# Reading a nanobody interface against a Thalassovita HdeA/HdeB family protein

Target, an HdeA/HdeB family protein from Thalassovita (possibly one domain of it): MIRALTRALTIAALVTAAPALAETAQERQQRCGIQTGIVQQAVTLRAGRKSQKGATRRILRSDAIAGTKYERNVDILVQWVYGLPQDQLTDDTVTTFEAACNDYKQ

Starting binder, a 124-residue nanobody: QVQLVESGGSLVQPGGSLRLSCAASGRTFLVSAMGWFRQAPGKEREFVAAIFSSSGSTNYADSAKGRFTLSRDNTKNTVYLQMNSLKPDDTAVYYCAAQAPFGVDPSRDDYDYWGQGTQVTVSS

The two are predicted to dock like this:
Amino acid sequence: MIRALTRALTIAALVTAAPALAETAQERQQRCGIQTGIVQQAVTLRAGRKSQKGATRRILRSDAIAGTKYERNVDILVQWVYGLPQDQLTDDTVTTFEAACNDYKQ
Amino acid sequence: QVQLVESGGSLVQPGGSLRLSCAASGRTFLVSAMGWFRQAPGKEREFVAAIFSSSGSTNYADSAKGRFTLSRDNTKNTVYLQMNSLKPDDTAVYYCAAQAPFGVDPSRDDYDYWGQGTQVTVSS
């Protein structure tokens, strides 16, 4: 796993110097957007009283997820949403998930 | 962001017991699993045990089965590793680790947050 050297000065967002070895900031933002979409669907389905298993199947069949590498994320993201306390089943949780995903450093 | 702090590492005699603790703080609702890894001198870090937040299911490495028990205190965001029948081969730095749900695959062994480690030494 190769981190772009912190040039301490600027991380030109365009410094994707390790293309095959590390996720660029743009790639991370794209991945986190898709995974946030999974979380949003799971929140909506749980609020609509769908079972965890039913929600997982529905999300796996969706156009955004079916046949993509993101199928692997669905089980754990749905499980996580369905384990949240009821009072955390909110839009704030979805936006916090996306922010934390984008802030994650390997 | 999740912070993890281990405690409880010590020097013990072979056959002895030790209980490690890992306290989580910060955005702990992001934690989908917590577990323990260890690294002996000159060896690669290896999985020991993990517990999943929603189900409470546990998973153990073969080297830990029957001797180590992982448990969780839901009121404190803390997991414990009870280690019994300790052997010299258990000597290692033990790391607490946590998975966030993003980028996580149930079959993967990557963890997103790590503690600083606590030393366990099993020696006469």

Numbering is sequential along each chain and follows no antibody scheme. The site is mostly helical: the binder's CDR loops meet target Ile76, Trp80, Phe97 and Ala100, with Gln35, Gln79 and the loop residue Tyr104 also involved. All structures here are modelled, so every binding outcome is a prediction rather than a measurement.

## 1. p.Phe29His/p.Phe102Ile

Binder Phe29, in CDR1, lies against target Trp80 and Thr96, and its backbone hydrogen-bonds to Trp80. Binder Phe102, in CDR3, contacts target Phe97, Ala100, Cys101 and Tyr104.

This variant is predicted to lose a lot of affinity. It has no reliable pose, so new contacts can't be read. A more polar ring and a smaller, branched side chain probably cover these hydrophobic patches poorly.

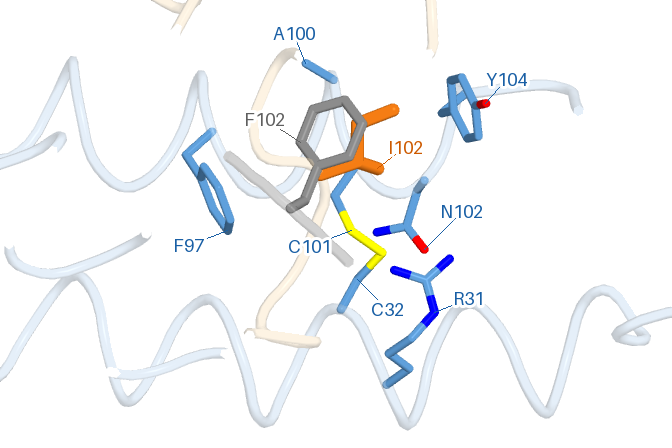
p.Phe102Ile near target Phe97, Ala100 and Tyr104, overlaid on the earlier pose, with the old side chain gray, the new one orange and target residues blue. Each close-up shows one of several predicted models, with close polar atoms joined by dashes; a bond that most other predictions lack is treated as absent in the text.

## 2. p.Pro101Leu/p.Phe102Asn

Binder Pro101 sits against target Trp80 and Phe97, next to binder Phe102 and its hydrophobic patch.

With these edits, the binder is expected to bind much worse. The model can't place it confidently. Leucine gives up proline's backbone constraint and asparagine puts an amide on a greasy surface; either could be costly.

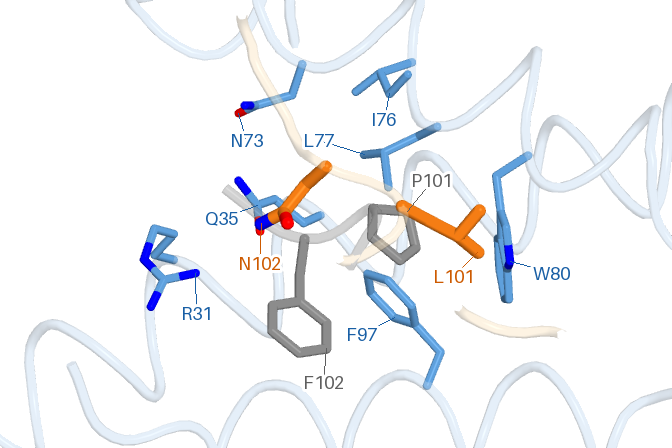
p.Pro101Leu/p.Phe102Asn on the earlier pose, near target Ile76, Trp80 and Phe97.

## 3. p.Ser54Asn/p.Tyr111Leu

Binder Ser54, in CDR2, touches target Gln79. Binder Tyr111, in CDR3, has no consistent target contact.

My read is a probable loss in predicted affinity. No dependable pose emerges. Asparagine may fit less well beside target Gln79, or the tyrosine may help hold CDR3 in shape.

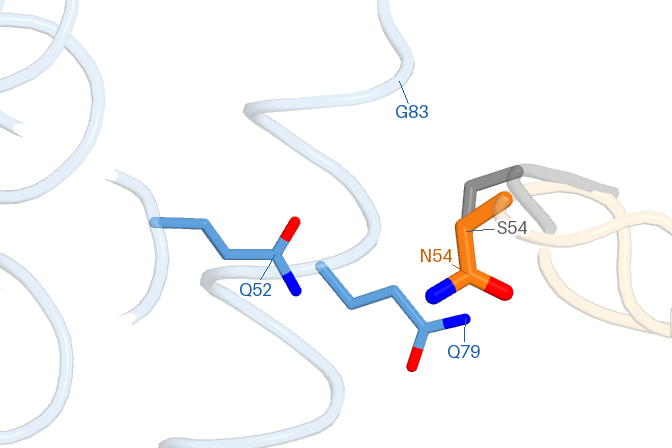
p.Ser54Asn on the earlier pose, near target Gln52, Gln79 and Gly83.

## 4. p.Leu30Ile/p.Tyr111Leu

Binder Leu30, in CDR1, rests on target Ala100, while binder Tyr111 makes no stable contact.

These edits leave the modelled hold looser than in the best design so far. Placement is uncertain. Sharing p.Tyr111Leu with variant 3 makes that edit a suspect, though isoleucine's different branching could also matter.

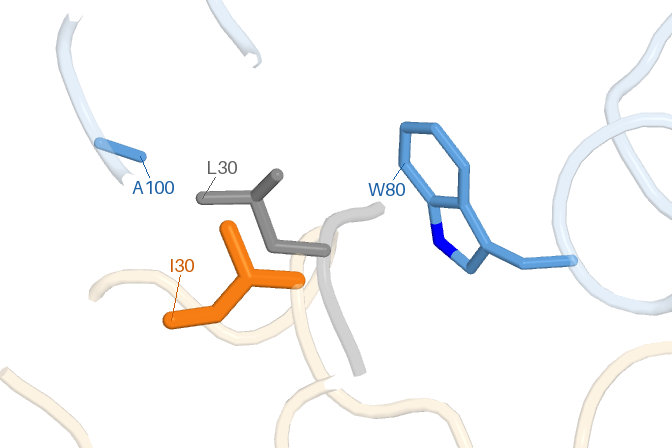
p.Leu30Ile near target Trp80 and Ala100.

## 5. p.Leu30Glu/p.Ser54Gln

Binder Leu30 contacts target Ala100, and binder Ser54 contacts target Gln79.

The variant loses predicted affinity and has no trustworthy pose. A carboxylate is a poor partner for alanine's methyl group, and glutamine needs more room than serine, but I can't separate the two effects.

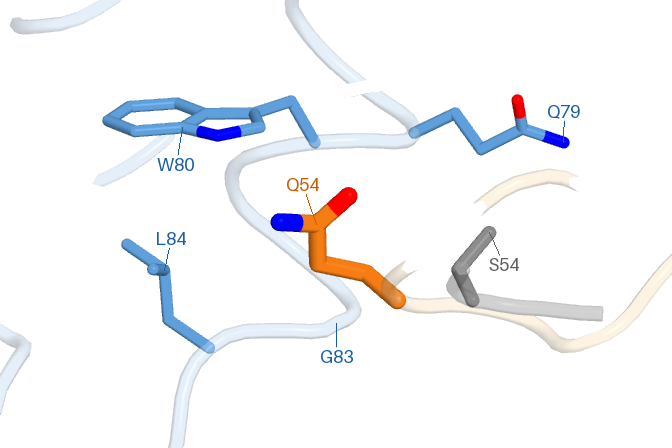
p.Ser54Gln near target Gln79, Trp80 and Leu84.

## 6. p.Phe29Asp/p.Gly103Thr/p.Asp105Gly/p.Tyr111Asp

Binder Phe29 covers target Trp80 and Thr96. In CDR3, the Gly103 backbone hydrogen-bonds to target Gln35, Asp105 grazes target Arg72, and Tyr111 has no regular partner.

Make these edits and the binder should bind far worse, according to the model. The pose is unresolved. Replacing a packed ring with a charge at binder position 29 is a plausible cause, though three other edits come with it.

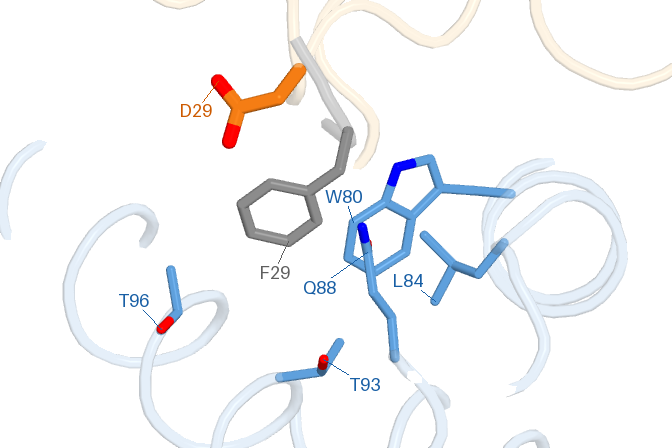
p.Phe29Asp near target Trp80, Leu84 and Thr96.

## 7. p.Ser32Asn/p.Pro101Phe

Binder Ser32, in CDR1, and binder Pro101 both touch target Trp80, and the proline also reaches target Phe97.

Here I read a large drop in predicted affinity. There is no convincing pose to inspect. As in variant 2, a bigger hydrophobe replaces proline, so compactness and loop shape may matter more here than added surface.

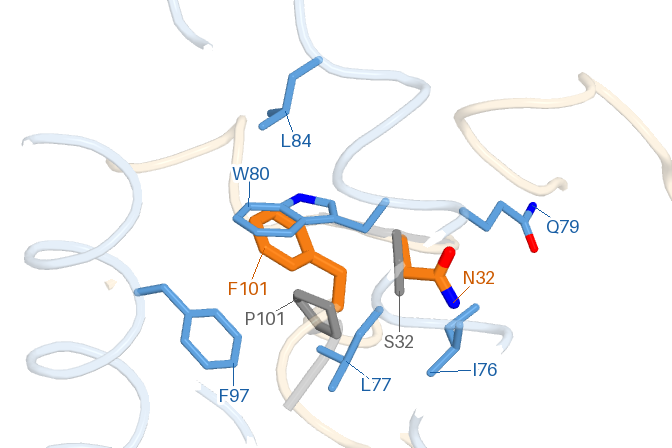
p.Ser32Asn/p.Pro101Phe on the earlier pose, near target Ile76, Trp80 and Phe97.

## 8. p.Val31Ile/p.Ser32Ala/p.Phe52Ser/p.Asp112Ala

In CDR1, Val31 brushes target Trp80 and Ser32 rests against it. CDR2's Phe52 skims target Gln79, and CDR3's Asp112 contacts and hydrogen-bonds to target Tyr104.

The computed hold stays about as it was, and the starting binder remains the best design so far.

The pose shifts. Binder Ile31 now meets target Trp80, Phe97 and Ala100, while the other three edited residues contribute little or no contact. Binder Phe29 loses its contacts, but binder Arg27 reaches target Ala99, and binder Ser53 and Ser54 engage target Trp80. Gains and losses apparently cancel.

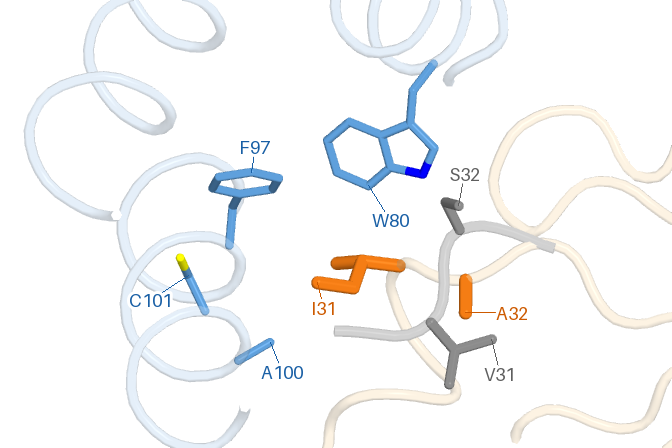
p.Val31Ile/p.Ser32Ala near target Trp80, Phe97 and Ala100, with the old binder laid onto the new pose.

## 9. p.Phe29Ala/p.Leu30Thr

These CDR1 neighbours cover target Trp80 and Thr96 (through Phe29) and target Ala100 (through Leu30).

The variant is predicted to lose affinity heavily. Its position on the target is unclear. Shrinking both side chains probably removes too much hydrophobic surface from the loop.

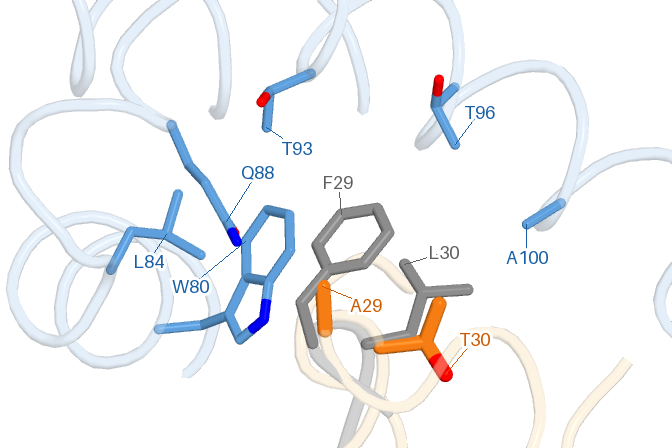
p.Phe29Ala/p.Leu30Thr on the earlier pose, near target Trp80, Thr96 and Ala100.

## 10. p.Phe102Arg/p.Asp105Thr

Binder Phe102 occupies the patch around target Phe97, while binder Asp105 only just reaches target Arg72.

With this pair, predicted binding gets much worse. The model settles on no pose. Arginine has bulk, but its charge probably suits this largely nonpolar patch badly.

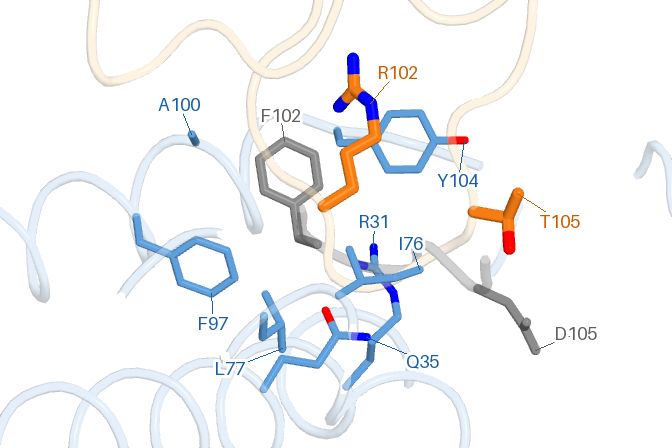
p.Phe102Arg/p.Asp105Thr near target Arg31, Phe97 and Tyr104.

## 11. p.Gln99Leu/p.Gly103Phe

Binder Gln99, in CDR3, has no lasting target contact. Binder Gly103 makes the backbone hydrogen bond to target Gln35.

My read is a likely loss of modelled affinity. The pose is too uncertain to explain it. A rigid ring may crowd the area near target Gln35, or losing the glutamine may disturb CDR3.

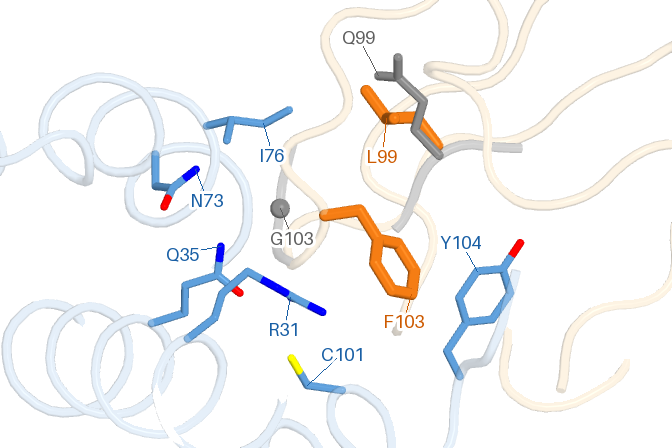
p.Gln99Leu/p.Gly103Phe near target Gln35, Asn73 and Ile76.

## 12. p.Gly103Ser/p.Val104Ile/p.Pro106Arg/p.Asp112Ser

All four sit in CDR3. Gly103 bonds to target Gln35, Val104 lightly touches target Arg72 and Asn73, Pro106 rests on target Ile76, and Asp112 bonds to target Tyr104.

The predicted hold is essentially unchanged, so these edits aren't carried forward.

Both hydrogen bonds disappear, and binder Arg106 merely grazes target Gln106. Binder Ser112 still touches target Tyr104, binder Ile104 reaches target Glu23, and binder Phe29 adds target Thr93. New packing may offset the lost bonds.

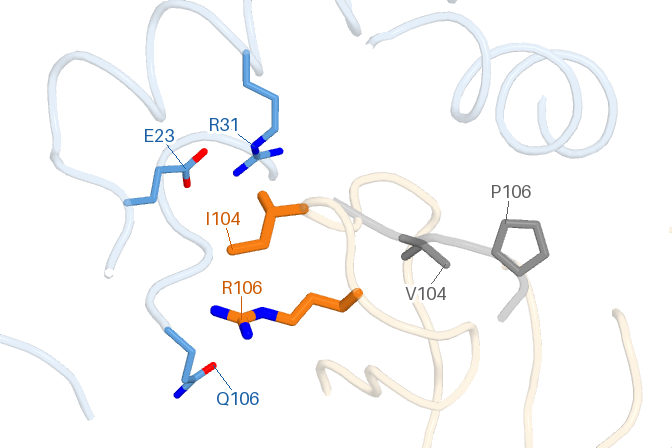
p.Val104Ile/p.Pro106Arg near target Glu23, Arg31 and Gln106, with the old binder laid onto the new pose.

## 13. p.Ser32Tyr/p.Phe102Trp/p.Val104Ile/p.Asp112Ser

Binder Ser32 touches target Trp80, and binder Phe102 covers the target's Phe97 patch. Binder Val104 makes only marginal contacts, and binder Asp112 bonds to target Tyr104.

This variant gains predicted affinity and becomes the best design so far.

Binder Tyr32 spans target Ile76, Gln79 and Trp80 and hydrogen-bonds to Gln79. Binder Trp102 keeps all four of phenylalanine's partners. Binder Ile104 meets target Glu23, Arg31 and Gln106, and binder Ser112 stays against target Tyr104 without the old side-chain bond. Binder Arg27 also picks up target Thr96, and binder Phe29 adds target Leu84 and Gln88.

Broader packing is the likely explanation. The edits at 104 and 112 also appeared in the neutral variant 12, which points toward the new aromatics without isolating them.

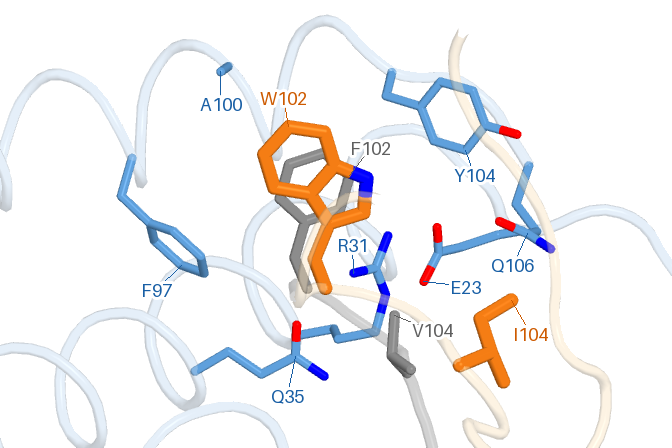
p.Phe102Trp/p.Val104Ile near target Arg31, Phe97 and Tyr104.

## 14. p.Pro101Trp/p.Trp102Ile

In the variant 13 design, binder Pro101 contacts target Leu77, Trp80 and Phe97. Binder Trp102 covers target Phe97, Ala100, Cys101 and Tyr104.

If these edits are made, the binder is expected to bind far worse. No reliable pose is found. Moving the ring one position along apparently can't replace the arrangement of a compact proline followed by an aromatic.

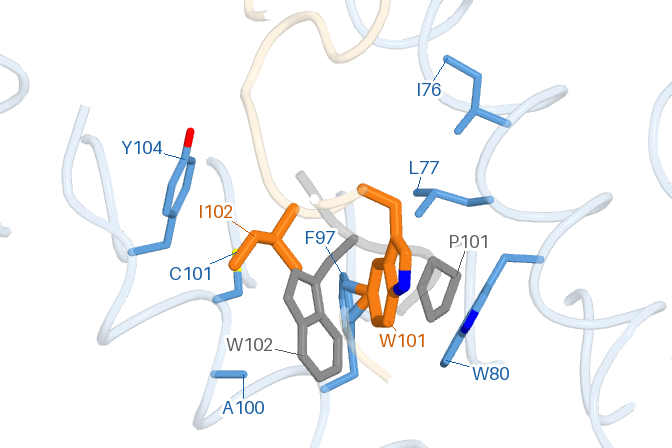
p.Pro101Trp/p.Trp102Ile near target Trp80, Phe97 and Tyr104.

## 15. p.Tyr32Met/p.Gly103Arg

Binder Tyr32 lies across target Ile76, Gln79 and Trp80, bonding to Gln79. The backbone of binder Gly103 now bonds to both target Gln35 and Asn73.

My read is a probable gain in predicted affinity, making this the best design so far.

Binder Met32 keeps tyrosine's packing partners without its hydrogen bond. Binder Arg103 retains the backbone bond to target Gln35, drops the one to Asn73, and lies against target Ile76. Binder Pro101 loses target Leu77, and binder Pro106 loses target Ile76. Flexible side chains may fit around that isoleucine better, though the contacts alone don't show a clear advantage.

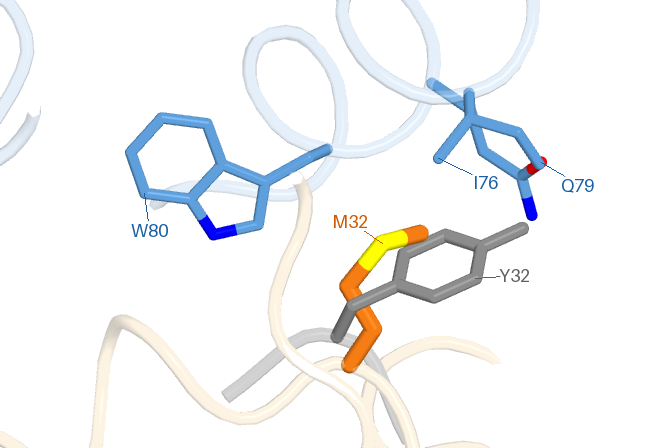
p.Tyr32Met near target Ile76, Gln79 and Trp80.

## 16. p.Phe29Leu/p.Ile104Leu

Binder Phe29 contacts target Trp80, Leu84, Gln88 and Thr96. Binder Ile104 contacts target Glu23, Arg31 and Gln106.

These edits leave the modelled hold about level, and variant 15 stays the best design so far.

Binder Leu29 keeps the backbone bond to target Trp80 and packs against Leu84, Gln88 and Thr93. Binder Leu104 retains only target Gln106. This suggests that position 29 can manage with a sizeable hydrophobe that isn't aromatic.

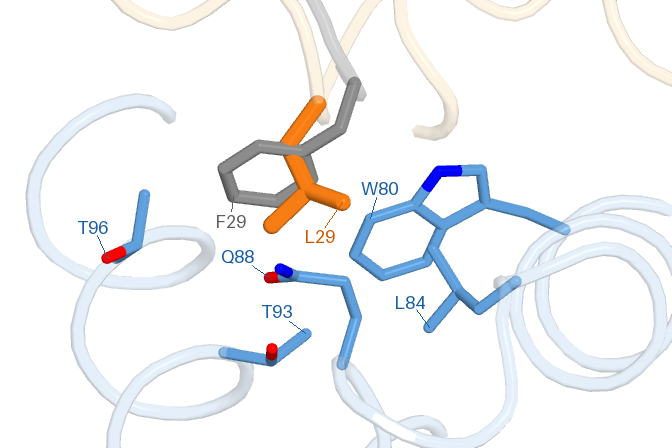
p.Phe29Leu near target Trp80, Leu84 and Thr93.

## 17. p.Arg108His/p.Ser112Val

Binder Arg108, in CDR3, has no persistent target contact. Binder Ser112 touches target Tyr104 and hydrogen-bonds to it through the backbone.

The variant gains computed affinity and takes over as the best design so far.

Binder His108 also lacks a steady partner. Binder Val112 sits against target Tyr104 without the hydrogen bond, and binder Arg27 gains a salt bridge to target Asp92. Valine may suit the tyrosine ring better, but the distant salt bridge or an indirect effect of histidine could contribute too.

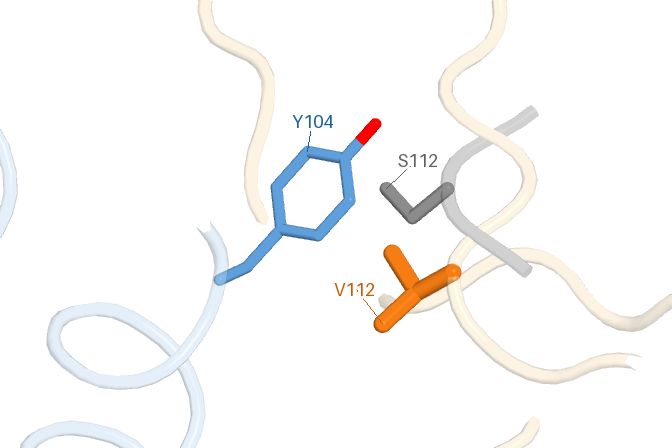
p.Ser112Val beside target Tyr104.

## 18. p.Met32Tyr/p.Val112Ser

Binder Met32 now contacts target Ile76 and Trp80, and binder Val112 contacts target Tyr104.

With these edits, the binder is predicted to bind much worse. It has no dependable pose, and the contacts don't explain why, since both residues were present in the improved variant 13. Context probably matters: binder Arg103 now also uses target Ile76 and might leave less room for tyrosine.

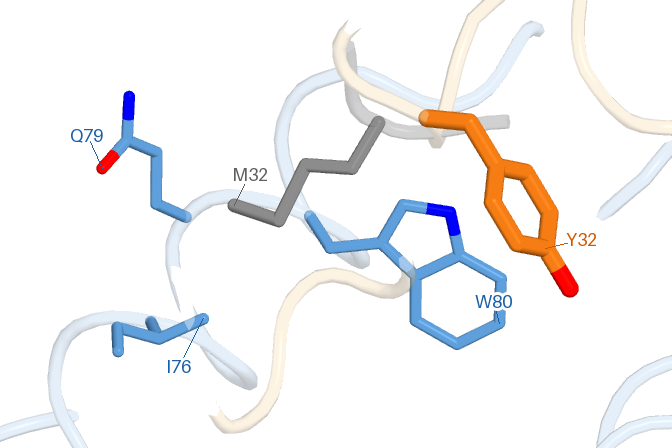
p.Met32Tyr on the earlier pose, near target Ile76, Gln79 and Trp80.

## What this target wants from a binder

The best design overall is variant 17: QVQLVESGGSLVQPGGSLRLSCAASGRTFLVMAMGWFRQAPGKEREFVAAIFSSSGSTNYADSAKGRFTLSRDNTKNTVYLQMNSLKPDDTAVYYCAAQAPWRIDPSHDDYVYWGQGTQVTVSS

It carries p.Ser32Met/p.Phe102Trp/p.Gly103Arg/p.Val104Ile/p.Arg108His/p.Asp112Val relative to the start. It is predicted to bind far better, with a confidently modelled interface.

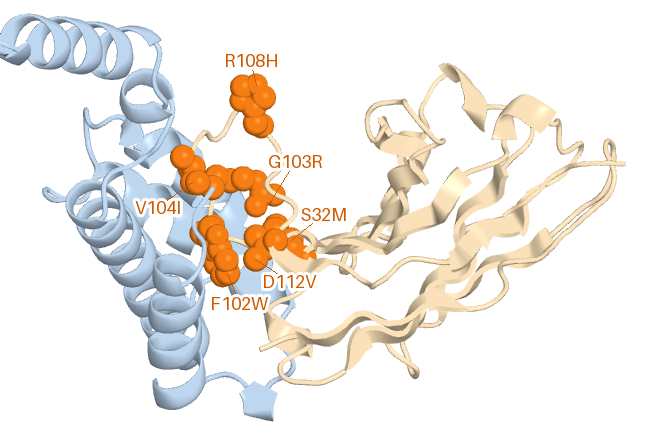
The whole final complex, with the target pale blue, the binder pale orange and side chains that differ from the start as orange spheres.

The predictions favor hydrophobic coverage of target Trp80 and Phe97. In CDR1, that means phenylalanine or leucine at 29, with its backbone bonded to target Trp80, and methionine at 32 against target Ile76 and Trp80. In CDR3, it means proline at 101 and a large aromatic at 102, covering target Phe97, Ala100, Cys101 and Tyr104.

Around that core, the favored binder has Arg103 bonding through its backbone to target Gln35 and lying on Ile76, isoleucine or leucine at 104 toward target Gln106, and Val112 against target Tyr104. Binder Arg27 supplies a salt bridge to target Asp92.

The predictions argue against small or polar residues at binder position 29, non-aromatic residues at 102, and bulky replacements for Pro101. Be cautious with binder Leu30, Ser54 and Tyr111 too, since every variant that changed them fared worse. All edits came in combinations, so these preferences are inferences, and a residue that suits one version of the binder may not suit the next.